The target was single-stranded DNA-binding protein from Bartonella.

Target sequence: MLNKVTLIGYLGADPEGKMMPSGAEIVNFQLATSQSYTDKETHQKIKKTEWHSVVIFNPQLAKIALQYLNKGSKIYLEGQLQTRKWQDKKGQDHSTTEIILPQYKSK

Starting nanobody (VHH), numbered sequentially along the chain: QVQLVESGGGLVQAGDSLRLSCAASGRTDDIFAMGWFRQAPGKERERVASIYLYSGFTDYADSVKGRFTISRDNAKRTLYLQMNTLKPEDTAVYYCAADDYYYQSYWGQGTQVTVSS

Here is the predicted structure of the unmutated complex.
């Protein structure tokens, strides 16, 4: 089976580090990808932007992101889709899909 | 869910060594990092050491660098803390912690380590 996402896009804000209870630090940011097309009826150019939630669990990539990336940085990444479930303060269930950069398993 | 069980604590004298173990069971495939924390009576819980399970990257509190070593046996799903040259100030309840890729965190019940002068 294959679960692979490849994106080229721009960071919407500086990456943020988060310390996990284990003592590990993960990094998250929002990545924008855009496409443009011409509306057939109005002949106007339309820009559609998709925002992707990216989470870096790989410690070396997380360090690089915090040190070198900023709002507006253009990057290429490869990751995988992951959906997590959570419950808000009102007890409602939610699902959030993220693009994660995991740690590689070595053979 | 994930269950974490610590063992290996006890009463020792200053300068002694101890090895703590943390056995993990349940759905452990999604855990990406584990660590050891300790809490002395009346004090805040503090991080002792952490390890990323697939890369092996480790980090230690300054107070234990050079004395403590964190490691893991992936086949046995067991986290270790080798504690050498123990001091009375290392006296605490030691907790094992784990984080998974789904933002779930797990804690053990703790094991007491007491170091006498």

All structures and binding effects reported here were computed, and none was measured.

## Candidate 1: Met34→Arg

With Met34→Arg in CDR1, the binder was predicted to rank alongside the starting design. Both side chains only grazed target Ser22, so the added charge found no partner, although binder Tyr54 gained contact with target Tyr104. The starting design remained the reference.

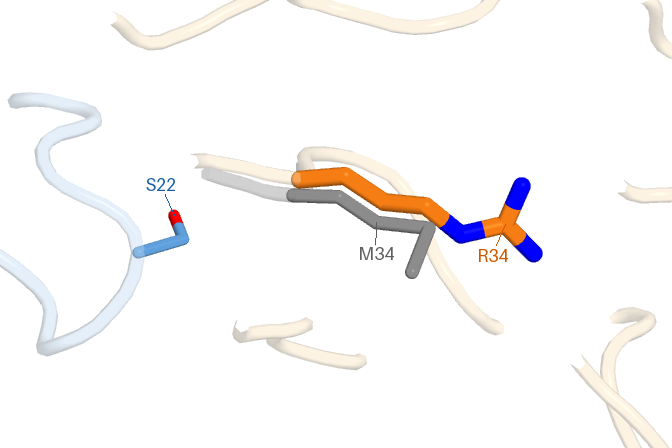
Met34→Arg near target Ser22, with the old side chain gray, the new one orange and target residues blue. Each close-up shows one of several predicted models, with close polar atoms joined by dashes; the text counts only contacts that most of the models share.

## Candidate 2: Ser50→Ile + Tyr52→Asp

Swapping in Ser50→Ile + Tyr52→Asp in CDR2 left a far weaker predicted binder. Ser50 had rested against target Gly23, while Tyr52 had packed on target Ala24, Pro59 and Gln103 and hydrogen-bonded to the Glu25 backbone. The mutant could not be placed reliably. Losing the ring and bringing a negative charge near Glu25 may have contributed, but the mutations were not separated.

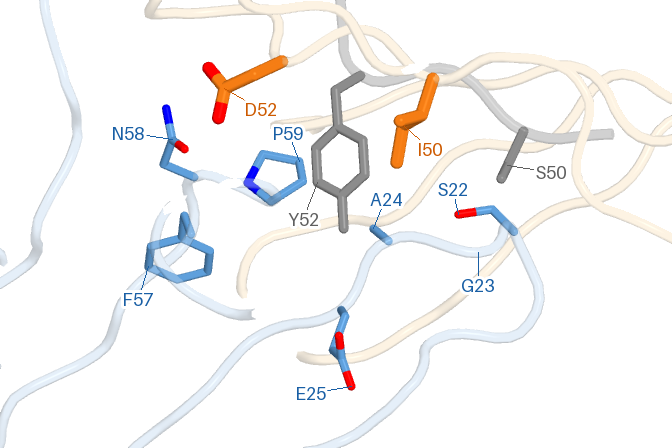
Tyr52→Asp and Ser50→Ile with target Gly23, Ala24, Glu25 and Pro59.

## Candidate 3: Tyr52→Glu + Tyr54→Phe

For Tyr52→Glu + Tyr54→Phe, the computed verdict on binding was strongly unfavorable, and no dependable binding pose emerged. Tyr54 had lain against target Gln103 and Lys105, and phenylalanine removed only its hydroxyl. Replacing the Tyr52 ring with an acid was the larger chemical change and a plausible, unproven cause.

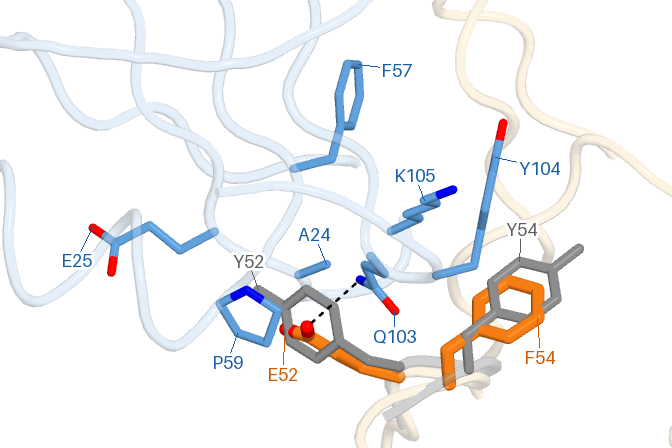
Tyr52→Glu and Tyr54→Phe with target Ala24, Glu25, Pro59, Gln103 and Lys105.

## Candidate 4: Phe32→Leu

With Phe32→Leu in CDR1, the binder likely ranked below the reference. Phe32 had covered a nonpolar patch formed by target Ala24, Ile26 and Phe57, and its backbone had hydrogen-bonded to target Gln103. The leucine variant's pose was uncertain. Since leucine is also hydrophobic, the patch probably needed the size or flat shape of the ring.

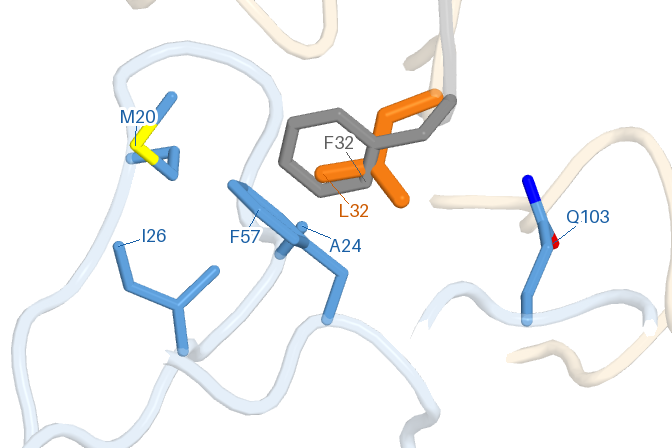
Phe32→Leu with target Ala24, Ile26, Phe57 and Gln103.

## Candidate 5: Ser50→Lys + Tyr102→His + Ser105→Arg

Introducing Ser50→Lys + Tyr102→His + Ser105→Arg made the binder much weaker in the prediction, with no trustworthy pose. Ser50 had touched target Gly23; in CDR3, Tyr102 had packed on target Gln82 and Arg84, and Ser105 on target Pro21. Long cations replaced serines whose contacts offered no complementary charge, but no individual mutation could be blamed.

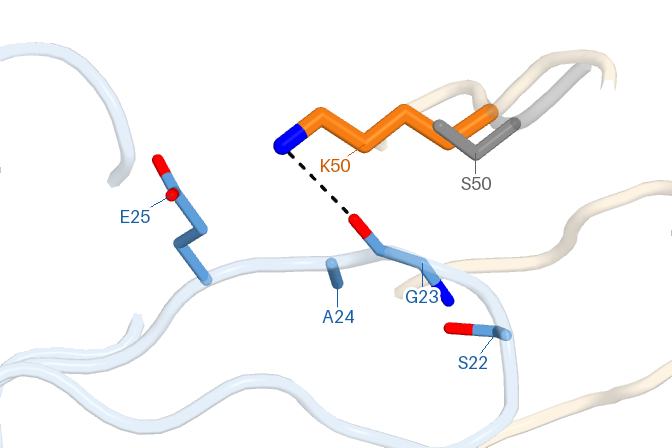
Ser50→Lys with target Ser22, Gly23, Ala24 and Glu25.

## Candidate 6: Ala33→Ile + Tyr102→Asn

The predicted effect of Ala33→Ile + Tyr102→Asn on binding was unfavorable. Ala33, in CDR1, had only brushed target Ser22 and Ala24, while Tyr102 had lain against target Gln82 and Arg84. Asparagine offers less surface for such packing, and branched isoleucine may have fitted poorly. Without a reliable model of the complex, both explanations remained tentative.

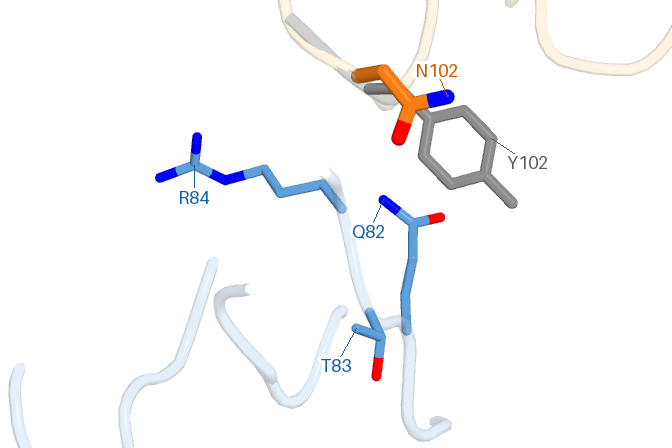
Tyr102→Asn with target Gln82, Thr83 and Arg84.

## Candidate 7: Ser55→Ala + Tyr103→Lys

With Ser55→Ala + Tyr103→Lys, the binder was expected to rank above the reference. In CDR2, Ala55 kept the backbone hydrogen bond to target Gln103 and added packing on target Pro59, a suitable partner for a methyl group.

In CDR3, Tyr103 had packed on target Ile26 and Arg84. Lysine instead formed a salt bridge with target Glu98, hydrogen-bonded to Asn28 and packed on Val55 and Arg84, despite the latter's like charge. Elsewhere, binder Phe32, Phe57 and Tyr101 gained packing on target Gln103, Gln60 and Tyr104, respectively, while binder Tyr54 lost target Lys105. Either mutation could have supplied the gain, and both entered the new reference.

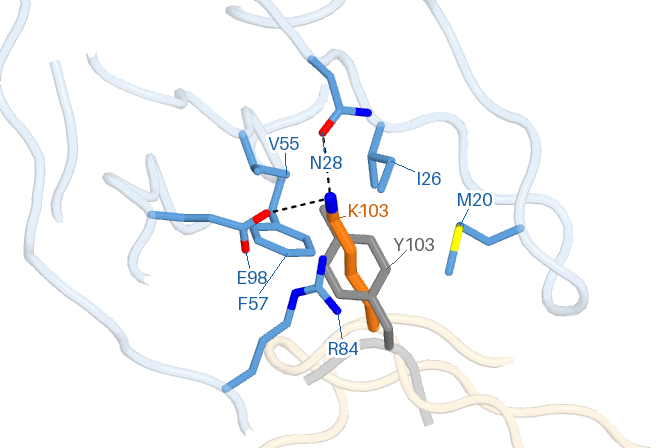
Tyr103→Lys with target Ile26, Asn28, Val55, Arg84 and Glu98.

## Candidate 8: Ala55→Gly + Asp99→Ser + Tyr101→Val

Substituting Ala55→Gly + Asp99→Ser + Tyr101→Val gave a weaker predicted binder. Gly55 made no stable contact. In CDR3, Ser99 preserved the aspartate's hydrogen bonds to target Ser22. Val101 retained target Phe57 and the backbone hydrogen bond to Gln82, but lost the tyrosine's packing on target Ile100, Pro102 and Tyr104 and its hydrogen bond to the Gln103 backbone. Binder Phe32, Tyr52 and Tyr54 also lost interactions with target Gln103, suggesting that the smaller residues together loosened this side of the interface.

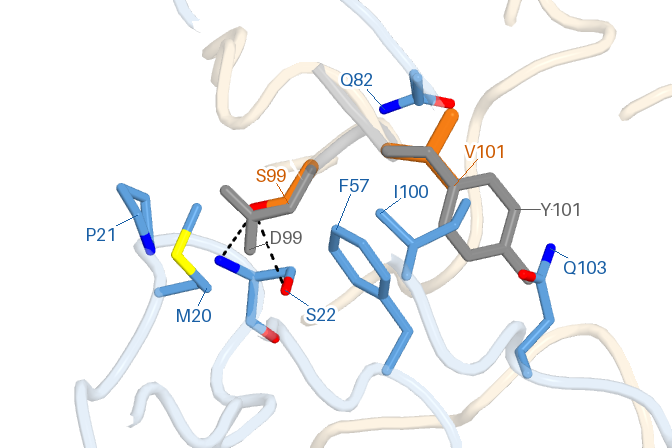
Tyr101→Val and Asp99→Ser with target Ser22, Phe57, Gln82, Ile100 and Gln103.

## Candidate 9: Phe32→Ala + Tyr54→Phe

Looking at Phe32→Ala + Tyr54→Phe, the modelled verdict on binding was very unfavorable, and the binder's placement was unresolved. Alanine removed the ring that had covered target Ala24, Ile26 and Phe57, consistent with the leucine result. A cost from removing the hydroxyl of Tyr54, which had contacted target Gln103, could not be excluded.

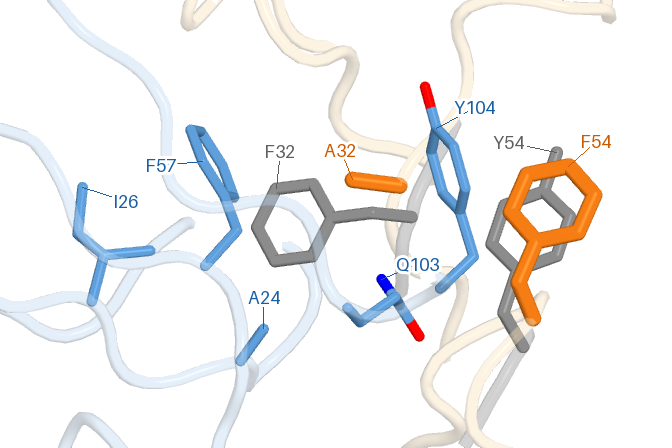
Phe32→Ala and Tyr54→Phe with target Ala24, Ile26, Phe57, Gln103 and Tyr104.

## Candidate 10: Ala33→His + Ser50→Arg + Tyr52→Asp

With Ala33→His + Ser50→Arg + Tyr52→Asp, the binder's predicted rank fell below the reference. His33 gained hydrogen bonds to target Ser22 and packed on Gly23 and Ala24. Arg50 kept the Gly23 contact, so a long side chain could be accommodated there. Asp52 hydrogen-bonded to target Gln103 but lost the tyrosine's packing and its bond to the Glu25 backbone. Binder Tyr54 and Ala55 also lost their backbone hydrogen bonds to target Gln103. The new polar contacts apparently did not offset the disruption of CDR2.

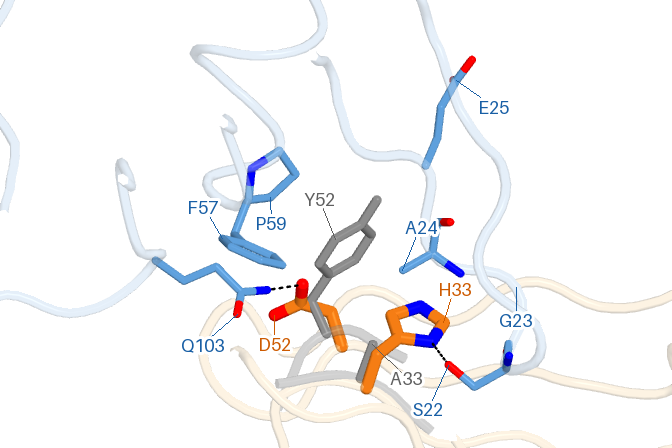
Tyr52→Asp and Ala33→His with target Ser22, Ala24, Glu25, Pro59 and Gln103.

## Candidate 11: Tyr54→His + Phe57→Tyr + Asp99→Glu

Swapping in Tyr54→His + Phe57→Tyr + Asp99→Glu was predicted to leave a much weaker binder. His54 held on to target Gln103 and added Tyr104, whereas Tyr57, in CDR2, lost the phenylalanine's packing on target Pro59 and Gln60. Glu99 kept the hydrogen bonds to target Ser22 and reached Pro21. However, binder Ser50 lost target Gly23, and binder Ser105 and Trp107 lost Pro21. The longer acid may have pushed this target loop away from its other partners.

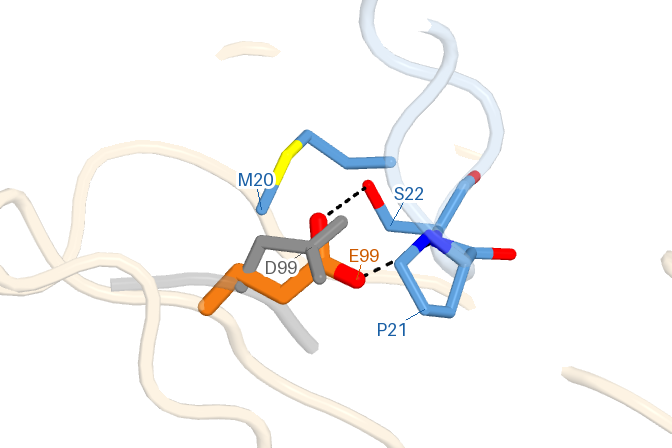
Asp99→Glu with target Met20, Pro21 and Ser22.

## Candidate 12: Phe57→Tyr

For Phe57→Tyr alone, the computed verdict on binding was neutral, and the reference was retained. Tyrosine again lost target Pro59 and Gln60, and binder Tyr101 lost target Tyr104. These contacts therefore seemed dispensable, and this mutation by itself did not account for candidate 11.

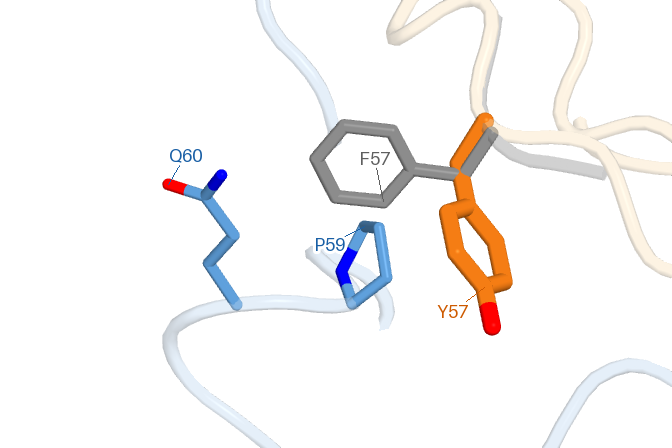
Binder Phe57→Tyr with target Pro59 and Gln60.

## Candidate 13: Tyr54→Arg + Asp99→Thr + Lys103→Pro

With Tyr54→Arg + Asp99→Thr + Lys103→Pro, the binder likely ranked far below the reference. Arg54 kept target Gln103 and added Tyr104, and Thr99 kept the hydrogen bonds to target Ser22. Pro103 packed on target Met20 and Ile26 but gave up the lysine's bonds to Glu98 and Asn28. Binder Phe32, Tyr52 and Ala55 each lost some packing. Proline may have distorted CDR3, and arginine may have been unwelcome near target Lys105, but neither was tested alone.

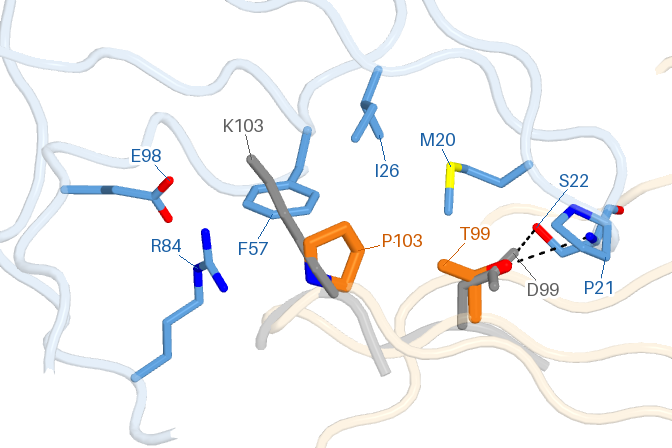
Lys103→Pro and Asp99→Thr with target Met20, Ser22, Ile26, Arg84 and Glu98.

## Candidate 14: Ile31→Leu + Met34→Arg + Lys103→Gln

Introducing Ile31→Leu + Met34→Arg + Lys103→Gln produced a stronger predicted binder. Position 31, in CDR1, made no lasting contact before or after, and Arg34 again only skimmed target Ser22. Binder Gln103 traded the lysine's contacts, including the Glu98 salt bridge, for a hydrogen bond to target Lys18 and packing on target Ile26 and Phe57. A neutral amide plausibly suited a site bordered by target Lys18 and Arg84, although its contribution was not isolated. All three mutations were carried into the new reference.

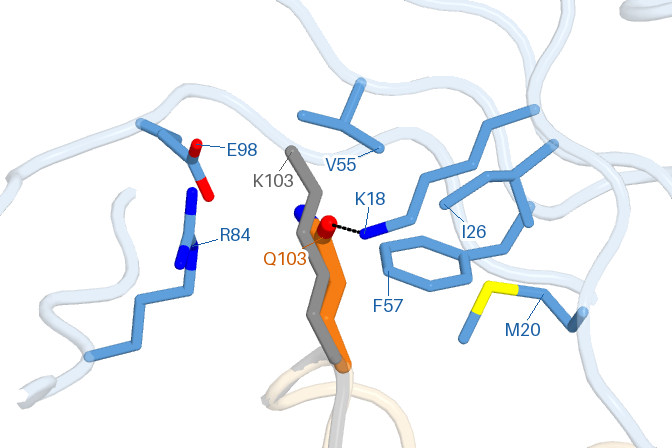
Lys103→Gln with target Lys18, Ile26, Phe57, Arg84 and Glu98.

## Candidate 15: Tyr54→Asp

Looking at Tyr54→Asp, the predicted verdict on binding was favorable. In the reference, Tyr54 had packed on target Gln103, Tyr104 and Lys105. Aspartate kept the first two and made a backbone hydrogen bond to target Gln103, while binder Phe57 lost target Gln60. A ring was thus unnecessary at position 54. The negative charge may have complemented nearby Lys105, but no salt bridge appeared, so the contacts explained the gain only partly. This candidate became the reference.

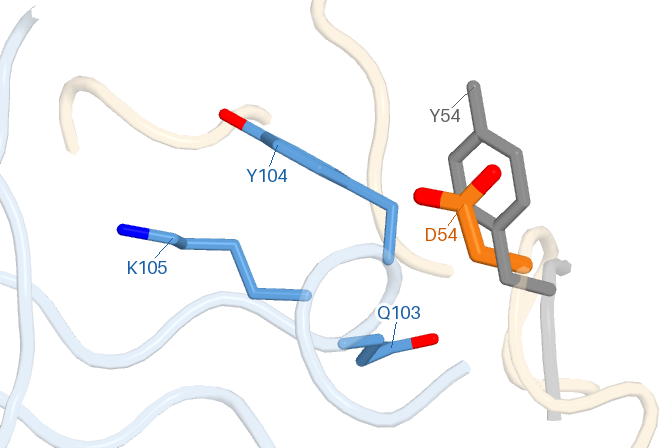
Tyr54→Asp with target Gln103, Tyr104 and Lys105.

## Candidate 16: Tyr101→Gln + Tyr102→Leu

With Tyr101→Gln + Tyr102→Leu, the binder was expected to rank below the reference. Gln101 kept target Phe57 and the hydrogen bonds to target Gln82 and Gln103, but lost packing on Pro102 and Tyr104. Leu102 still contacted target Gln82 and Arg84. Binder Gln103 gained a hydrogen bond to target Glu98, while binder Phe32 and Ala55 lost theirs to target Gln103. As in candidate 8, removing the ring at position 101 may have loosened the contacts around target Gln103.

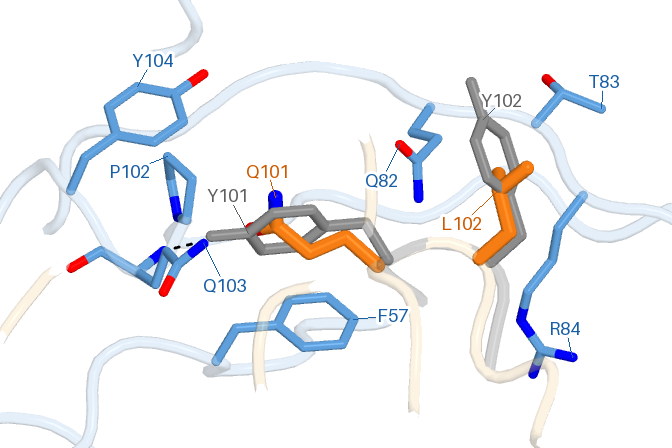
Tyr101→Gln and Tyr102→Leu with target Phe57, Gln82, Arg84, Pro102, Gln103 and Tyr104.

## Final design and target preferences

Candidate 15 was the best overall, carrying Ile31→Leu + Met34→Arg + Tyr54→Asp + Ser55→Ala + Tyr103→Gln relative to the start. It was predicted to bind far better than the starting design, with a confidently modelled interface.

Final sequence: QVQLVESGGGLVQAGDSLRLSCAASGRTDDLFARGWFRQAPGKERERVASIYLDAGFTDYADSVKGRFTISRDNAKRTLYLQMNTLKPEDTAVYYCAADDYYQQSYWGQGTQVTVSS

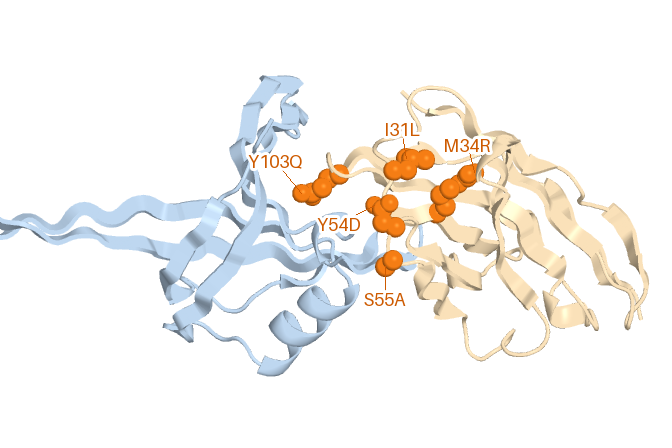
The final complex, with the target pale blue, the binder pale orange and side chains that differ from the start as orange spheres.

The predictions favored an aromatic core on the binder: Phe32 over target Ala24, Ile26 and Phe57; Tyr52 against target Ala24, Glu25 and Pro59; and Tyr101 against target Phe57, Pro102 and Tyr104. They also leaned toward keeping Tyr102 against target Gln82 and Arg84. Only position 32 was tested alone among these.

Around this core, the predictions favored Asp54 and Ala55, whose backbones hydrogen-bonded to target Gln103, and a neutral, polar glutamine at binder position 103 reaching target Lys18. Binder Asp99 held the target's Met20–Ser22 loop, supported by Ser50, Ser105 and Trp107. Positions 34 and 57 tolerated the substitutions tried.

The predictions argued against shrinking Phe32 and, on evidence from combined mutations, against acids at binder position 52, loss of the ring at 101, replacement of Ser50 or Asp99, and proline at 103.